The target is the copper amine oxidase-like N-terminal domain-containing protein of Fervidicola ferrireducens.

Target sequence: MGSQSARVKGKNITLPVSPMIVNKRAMIPVRLAGEALGLDVKWDSKNRMLAVSRESVSAVLKLNSPFMVKSPGGWVDLGVGPALKGGILFVPANFFKEMGFNVRWDSKLKTIEIF

Starting antibody Fv, numbered sequentially along each chain: VH: QVQLQQSDAELVKPGASVKISCKASGYYFRYLHLHWVKQKPEQGLEWIGYIKQFIDKIKYNEKFKGKATLTADKSSSTAYMQLNSLTSEDSAVYFCKMAGGDYWGQGTTLTVSS VL: DIVMTQSQKFMSTSLGNRVSVTCKASQNLNKNLAWFQQKPGQSPKTLIYSASTRSSGVPDRFTGSGSGTDFTLTINNVQSEDLAEYFCQQYYKSPVTFGGGTKLEIK

Predicted complex (target, then binder):
Amino acid sequence: MGSQSARVKGKNITLPVSPMIVNKRAMIPVRLAGEALGLDVKWDSKNRMLAVSRESVSAVLKLNSPFMVKSPGGWVDLGVGPALKGGILFVPANFFKEMGFNVRWDSKLKTIEIF
Amino acid sequence: QVQLQQSDAELVKPGASVKISCKASGYYFRYLHLHWVKQKPEQGLEWIGYIKQFIDKIKYNEKFKGKATLTADKSSSTAYMQLNSLTSEDSAVYFCKMAGGDYWGQGTTLTVSS
Amino acid sequence: DIVMTQSQKFMSTSLGNRVSVTCKASQNLNKNLAWFQQKPGQSPKTLIYSASTRSSGVPDRFTGSGSGTDFTLTINNVQSEDLAEYFCQQYYKSPVTFGGGTKLEIK
């Protein structure tokens, strides 16, 4: 796969040591990208629940479940759920679209832009 | 799937305080924001703030800081809003609102009258 | 604060017609815009979120559209039960703000 990067609010983020493609979806470190975007990100390890919010938008996802419960919105099928690898929690890139960001593939730079 | 049941209407005197409750059904209460909204007939809707229990995050509309205090009890899945130093300007219908289908409570009418 | 403007306070239409309710934001919201319906004596109900996505159980005669700062709720084939007030709401930036509302009457 080669190395991949993502641009978050104009900054390059180097993905962790391996390409993160799950079910043909780019997987993004949620805390790293979230902090760059101003998201509140909390992991409930006991219940295996990821809680995220931005301004008035809030969401919860269960590890390995493709379903996101979101406000506003309700139930959203992301196609792939959060995954834990090497101690890092990943989400599919369309998660950020559901949190109100624009998500774009830049074919020239071979990067995912989130803004 | 989520239902929000608010406490009954209140009639109170100026200067008093009132505590309005909003009980949520369902597992997601502590992970999502619960919002409070004020509605007056001629002045529309105003957002008061939200509470998200899991991360102990409370955000107030600056207009309501000092007027409203948001709290919650995770064990009973109940959110509370206390309104202090009531005046006739606080007479309104107050709604709680939570995600999981964008559910709204039924509203609690507050009448502040001498 | 982001100001939400619904310039028409009242609208009147006939059964079966198409009506459009407009909402203008004082700054770009991306897609962080919702539409609510409130019937007399009832709590609001969400119709549209993310500018154009219908909430569960909402008839497809309700559609949302918009770009930049201009948003539209369109009701096709208006039914008698659509007698209500319609509000837009931005959730892009705190504080959350609402439009002033548009009351729809059915002749």

All structures and binding effects described here come from computation, not from measurement.

The first variant carries heavy-chain Y28D+F54D. In the starting design, the initial reference, Y28 packs against target V60, V69 and W75, and F54 against target K42, W43 and D44. The variant comes out behind in the prediction. It has no reliable pose, but a carboxylate probably suits neither a hydrophobic patch nor the neighbourhood of target D44.

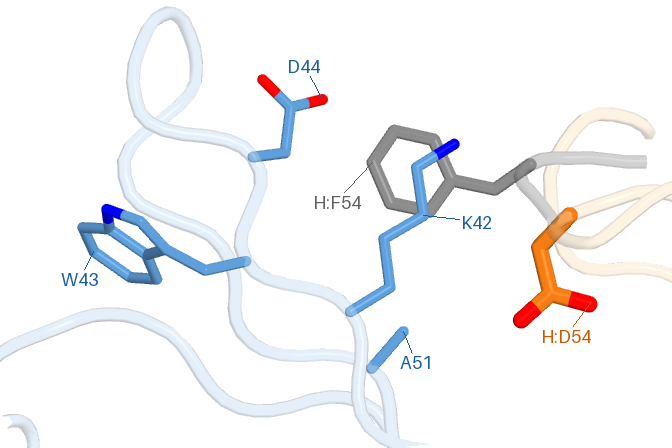
Heavy-chain F54D beside target K42, W43, D44 and A51, with the old side chain gray, the new one orange and target residues blue. In every panel, a dashed line is a polar contact in that particular model; the text goes by what most predictions agree on, which may be fewer bonds.

Heavy-chain L32V+Y50N+G101M is combined with light-chain Y91V. L32 rests on target S58, A59 and V60, G101 grazes target G74, and the tyrosines hydrogen-bond to the target backbone, Y50 at E55 and Y91 at S56. The prediction puts this variant far behind. No clear pose emerges; shrinking the contacting side chains may leave gaps, though no single mutation can be blamed.

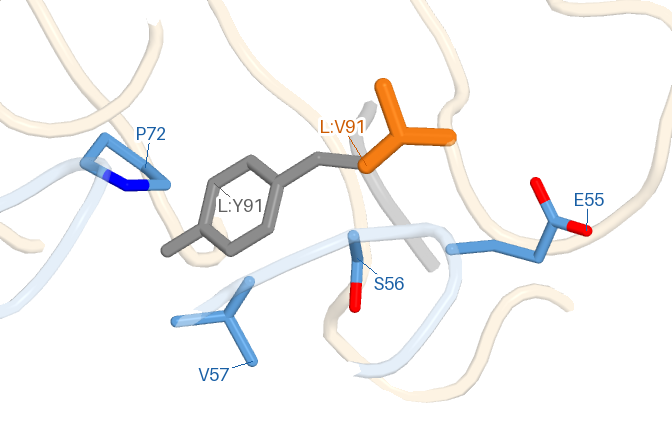
Light-chain Y91V with target E55, S56, V57 and P72.

Heavy-chain Y28G removes the ring lying against target V60, V69 and W75. This variant falls behind in the prediction. Its pose is uncertain, and either lost packing or a more flexible CDR-H1 could be responsible.

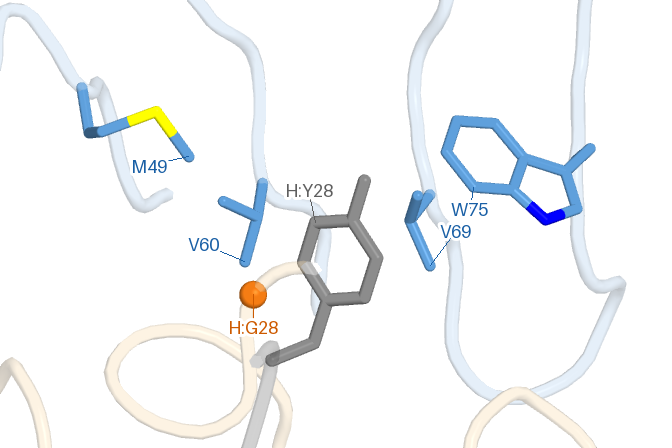
Heavy-chain Y28G near target M49, V60, V69 and W75.

Heavy-chain Y27M and light-chain Y49I replace tyrosines that touch, respectively, target M49 and the target P72–G73 turn. The predicted result is about level, and the reference stays. M27 only brushes target M49, I49 retains target G73, and the backbone of heavy-chain A99 gains a hydrogen bond to target S71. Other hydrophobic side chains seem tolerable at these sites.

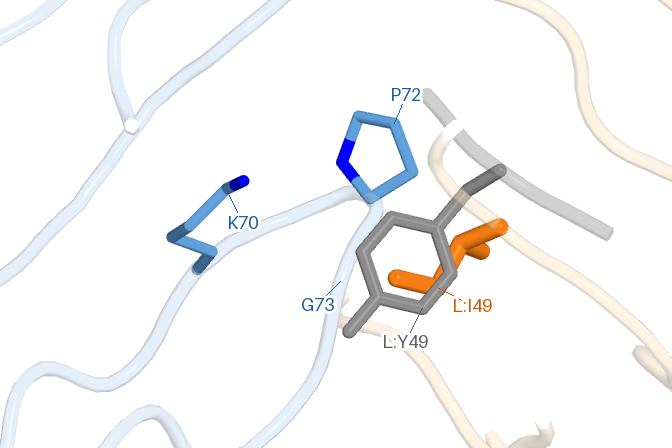
Light-chain Y49I beside target K70, P72 and G73.

Heavy-chain R30T+F54Y+G100R comes with light-chain Y91S. R30 lightly touches target D44 and N47, F54 covers target K42–D44, G100 skims target V69, K70 and G74, and Y91 contacts target S56, V57 and P72. In the prediction, the combination lands far behind. Without a dependable pose, crowding by the new arginine and loss of the light-chain ring are only possible explanations.

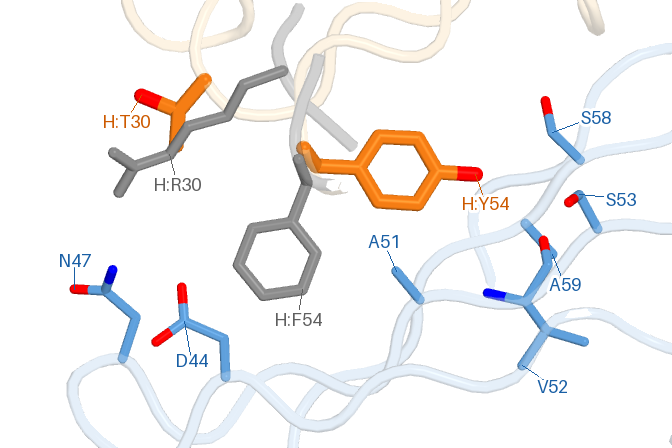
Heavy-chain F54Y and R30T, overlaid on the reference pose, with target D44, N47, A51 and S53.

Heavy-chain F54Q+I55A alters the tip of CDR-H2, where F54 meets target K42–D44 and I55 meets target D40 and K42. The variant draws roughly even in the prediction and is not kept. Neither new residue holds a steady contact, and heavy-chain H33 loses target S56. The contacts do not explain this tolerance, which suggests that the original tip contributes little at this stage.

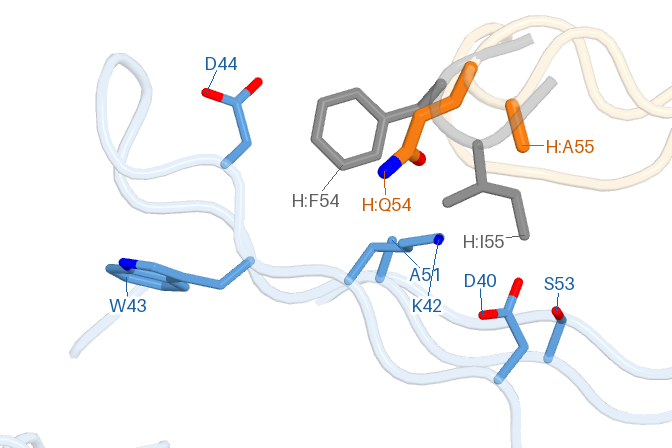
Heavy-chain F54Q and I55A facing target D40, K42, W43 and D44.

Heavy-chain R30T+G100F+D102W is joined by light-chain K93R. D102 packs on target P72 and hydrogen-bonds to the target G73 backbone, while R30, G100 and K93 make only glancing contacts, near target D44, V69 and E55 respectively. The prediction places the variant behind. It finds no settled pose, perhaps because bulky rings in this short CDR-H3 crowd the target's turn.

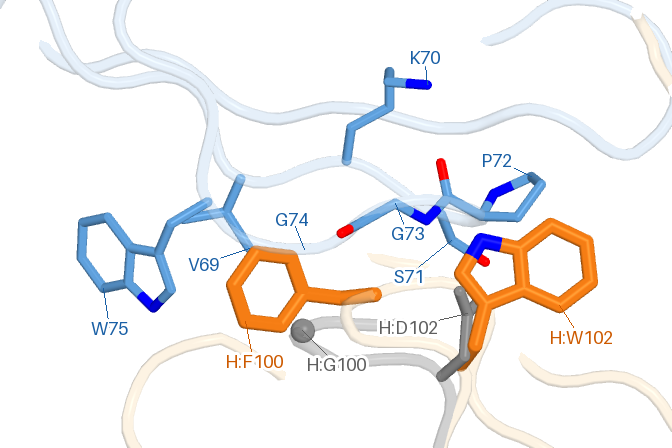
Heavy-chain G100F and D102W, overlaid on the reference pose, along target V69–W75.

In heavy-chain Y28W+R30N, the outgoing tyrosine lies on target V60, V69 and W75, and the arginine grazes target D44 and N47. The two designs are about tied in the prediction, so the reference stands. Neither replacement makes a lasting contact, and the salt bridge to target D40 passes from heavy-chain K57 to K52. Since tryptophan is tolerated where glycine is not, a large residue at 28 may help partly by shaping the loop.

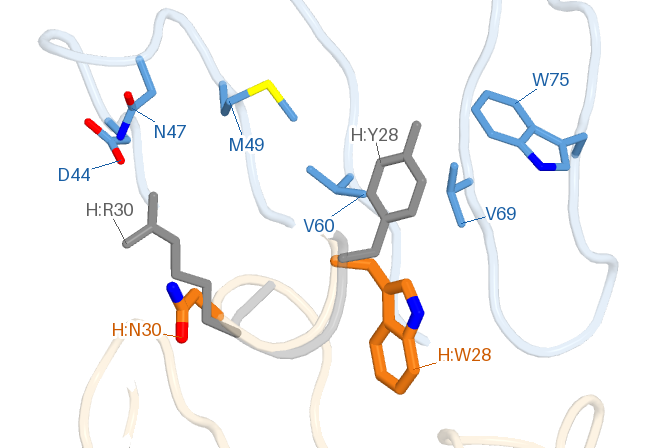
Heavy-chain Y28W and R30N near target D44, N47, V60, V69 and W75.

Heavy-chain H33K replaces a histidine that packs against target S53, S56 and S58 and hydrogen-bonds with the latter two. This variant comes out ahead in the prediction and becomes the reference. K33 hydrogen-bonds to the target E55 backbone, and heavy-chain K52 gains a salt bridge to target D40, although heavy-chain Y50 loses its hold on target E55 and S56. A long, flexible amine probably suits the backbone carbonyls of this acidic loop.

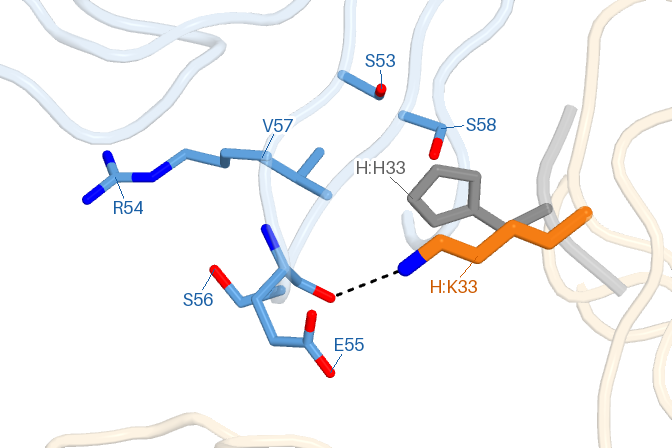
Heavy-chain H33K beside target S53–S58.

Heavy-chain F54P exchanges the ring now resting on target K42 and D44 for proline. The prediction leaves it far behind. No reliable pose remains. Because glutamine was tolerated here earlier, proline's constraint on the CDR-H2 backbone is a likelier cause than the missing ring.

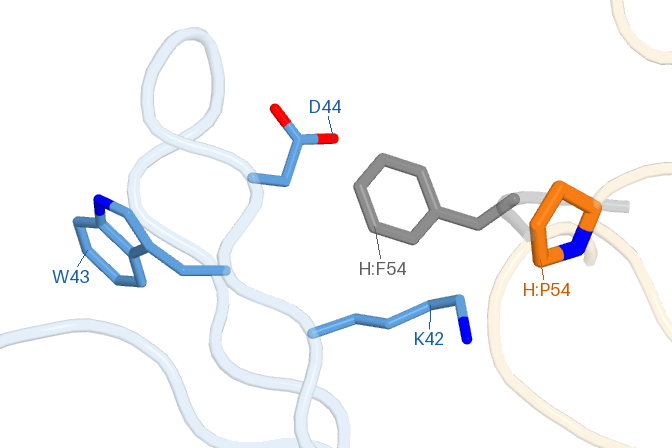
Heavy-chain F54P with target K42, W43 and D44.

Heavy-chain L32F+A99G+G100P is paired with light-chain S55Y. L32 sits on target S58–V60, A99 and G100 just reach the region of target S71, and light-chain S55 has no steady partner. The set moves ahead in the prediction and is carried forward whole. F32 keeps the leucine's contacts and extends to target V69, K70 and S71, P100 packs on target V69, and light-chain Y55 meets target G73. Heavy-chain R30 also forms a salt bridge with target D44. Fuller coverage of the target's strands and turn plausibly helps, but the credit cannot be divided.

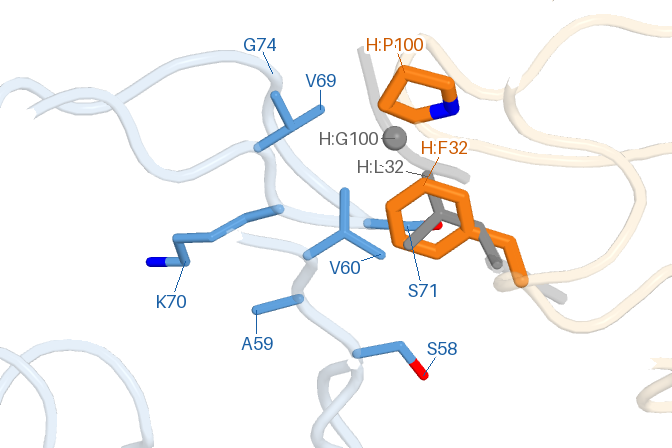
Heavy-chain L32F and G100P against target S58–V60 and V69–S71.

Heavy-chain K59R+G99S accompanies light-chain N32H+Y49Q. K59 forms a salt bridge with target E55, G99 grazes target S71, N32 touches target S56, and Y49 covers target P72 and G73. This variant trails far behind in the prediction. Its pose is unresolved; polar glutamine may cover the turn less well than tyrosine or isoleucine, but the other mutations could matter as much.

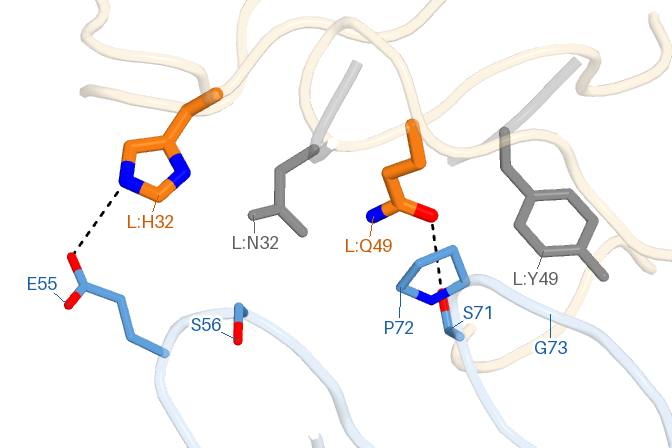
Light-chain Y49Q and N32H with target E55, S56, P72 and G73.

Heavy-chain I55F and light-chain Y92D change an isoleucine that now touches only target K42 and a tyrosine that skims target E55. The prediction puts the pair far ahead, making it the new reference. F55 spreads across target D40, V41, K42, A51, V52 and S53, whereas D92 remains marginal. Heavy-chain Y50 gains a hydrogen bond to target E55, and heavy-chain Y31 and K52 add packing. A flat ring spanning neighbouring strands is the likely explanation, although neither mutation is tested alone.

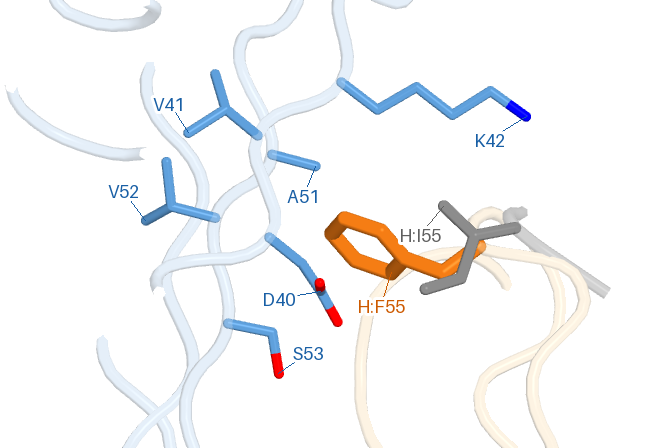
Heavy-chain I55F over target D40–K42 and A51–S53.

Heavy-chain R30S+F32M+F54N is combined with light-chain Y91W. R30 pairs with target D44, F32 spans target S58–V60, V69 and S71, F54 packs on target K42–D44 and A51, and Y91 touches target S56 and P72. The variant ends up far behind in the prediction. M32 and W91 preserve their predecessors' contacts, but S30 loses the salt bridge and N54 scarcely reaches target D44. Heavy-chain F55 also leaves target D40. Position 54 may matter more now that F55 lies beside it, though the losses are not separated.

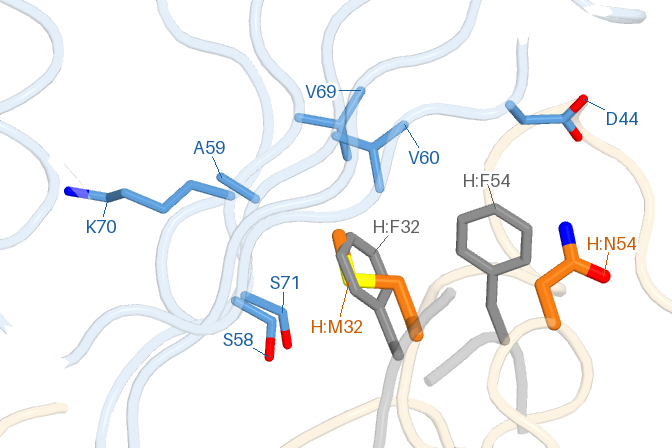
Heavy-chain F32M and F54N with target D44, S58–V60 and V69–S71.

Heavy-chain Y31D+K33N+G99S comes with light-chain Y49L. Y31 hydrogen-bonds to target D44 and packs on target M49, A51 and V60, while K33 bonds to the target R54 and E55 backbone. G99 brushes target S71, and Y49 lies on target P72 and G73. Here the prediction falls far behind the reference. No trustworthy pose is found; aspartate might be repelled by target D44, and asparagine may be too short to replace the lysine.

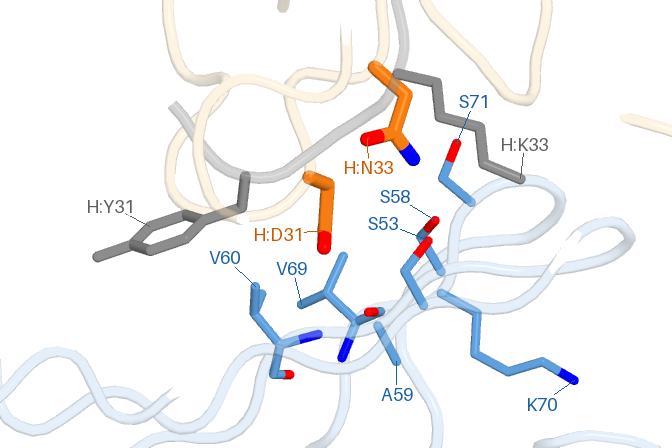
Heavy-chain Y31D and K33N, overlaid on the reference pose, near target S53, S58, A59 and V60.

The best design overall carries heavy-chain L32F+H33K+I55F+A99G+G100P and light-chain S55Y+Y92D. It comes out far ahead of the start in the prediction, with a confidently modelled interface.

Its sequence is: VH: QVQLQQSDAELVKPGASVKISCKASGYYFRYFKLHWVKQKPEQGLEWIGYIKQFFDKIKYNEKFKGKATLTADKSSSTAYMQLNSLTSEDSAVYFCKMGPGDYWGQGTTLTVSS VL: DIVMTQSQKFMSTSLGNRVSVTCKASQNLNKNLAWFQQKPGQSPKTLIYSASTRYSGVPDRFTGSGSGTDFTLTINNVQSEDLAEYFCQQYDKSPVTFGGGTKLEIK

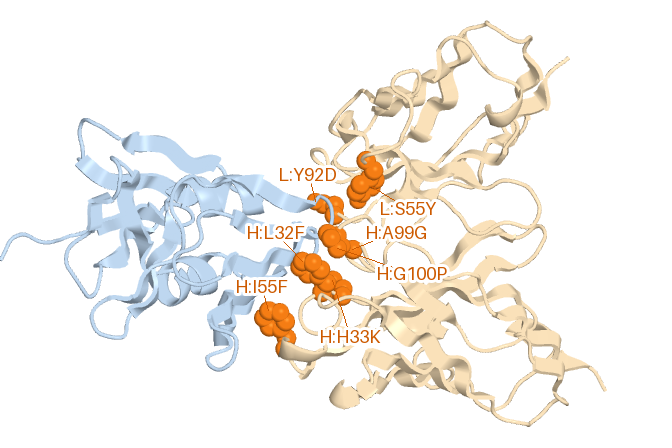
The final complex, with the target pale blue, the binder pale orange and side chains that differ from the start as orange spheres.

Against this target, the predictions favor aromatic rings across the exposed strands: heavy-chain Y31 over target M49, A51 and V60, F32 over target S58–V60 and V69, and F54 and F55 over target D40–D44 and A51–S53. A large residue also suits heavy-chain position 28. Around this packing, they favor positive side chains, with heavy-chain K33 at the target R54–E55 backbone, R30 at target D44, K52 and K57 at target D40, and K59 at target E55. The target V69–G73 stretch is covered by compact heavy-chain G99 and P100 and by light-chain Y49, Y55 and Y91.

The clearest changes to avoid are glycine at heavy-chain position 28 and proline at 54, each unfavorable alone in the prediction. With less certainty, because they appear only in combinations, the predictions also disfavor aspartate in place of the CDR-H1 tyrosines, bulky additions to CDR-H3, and small residues at light-chain position 91.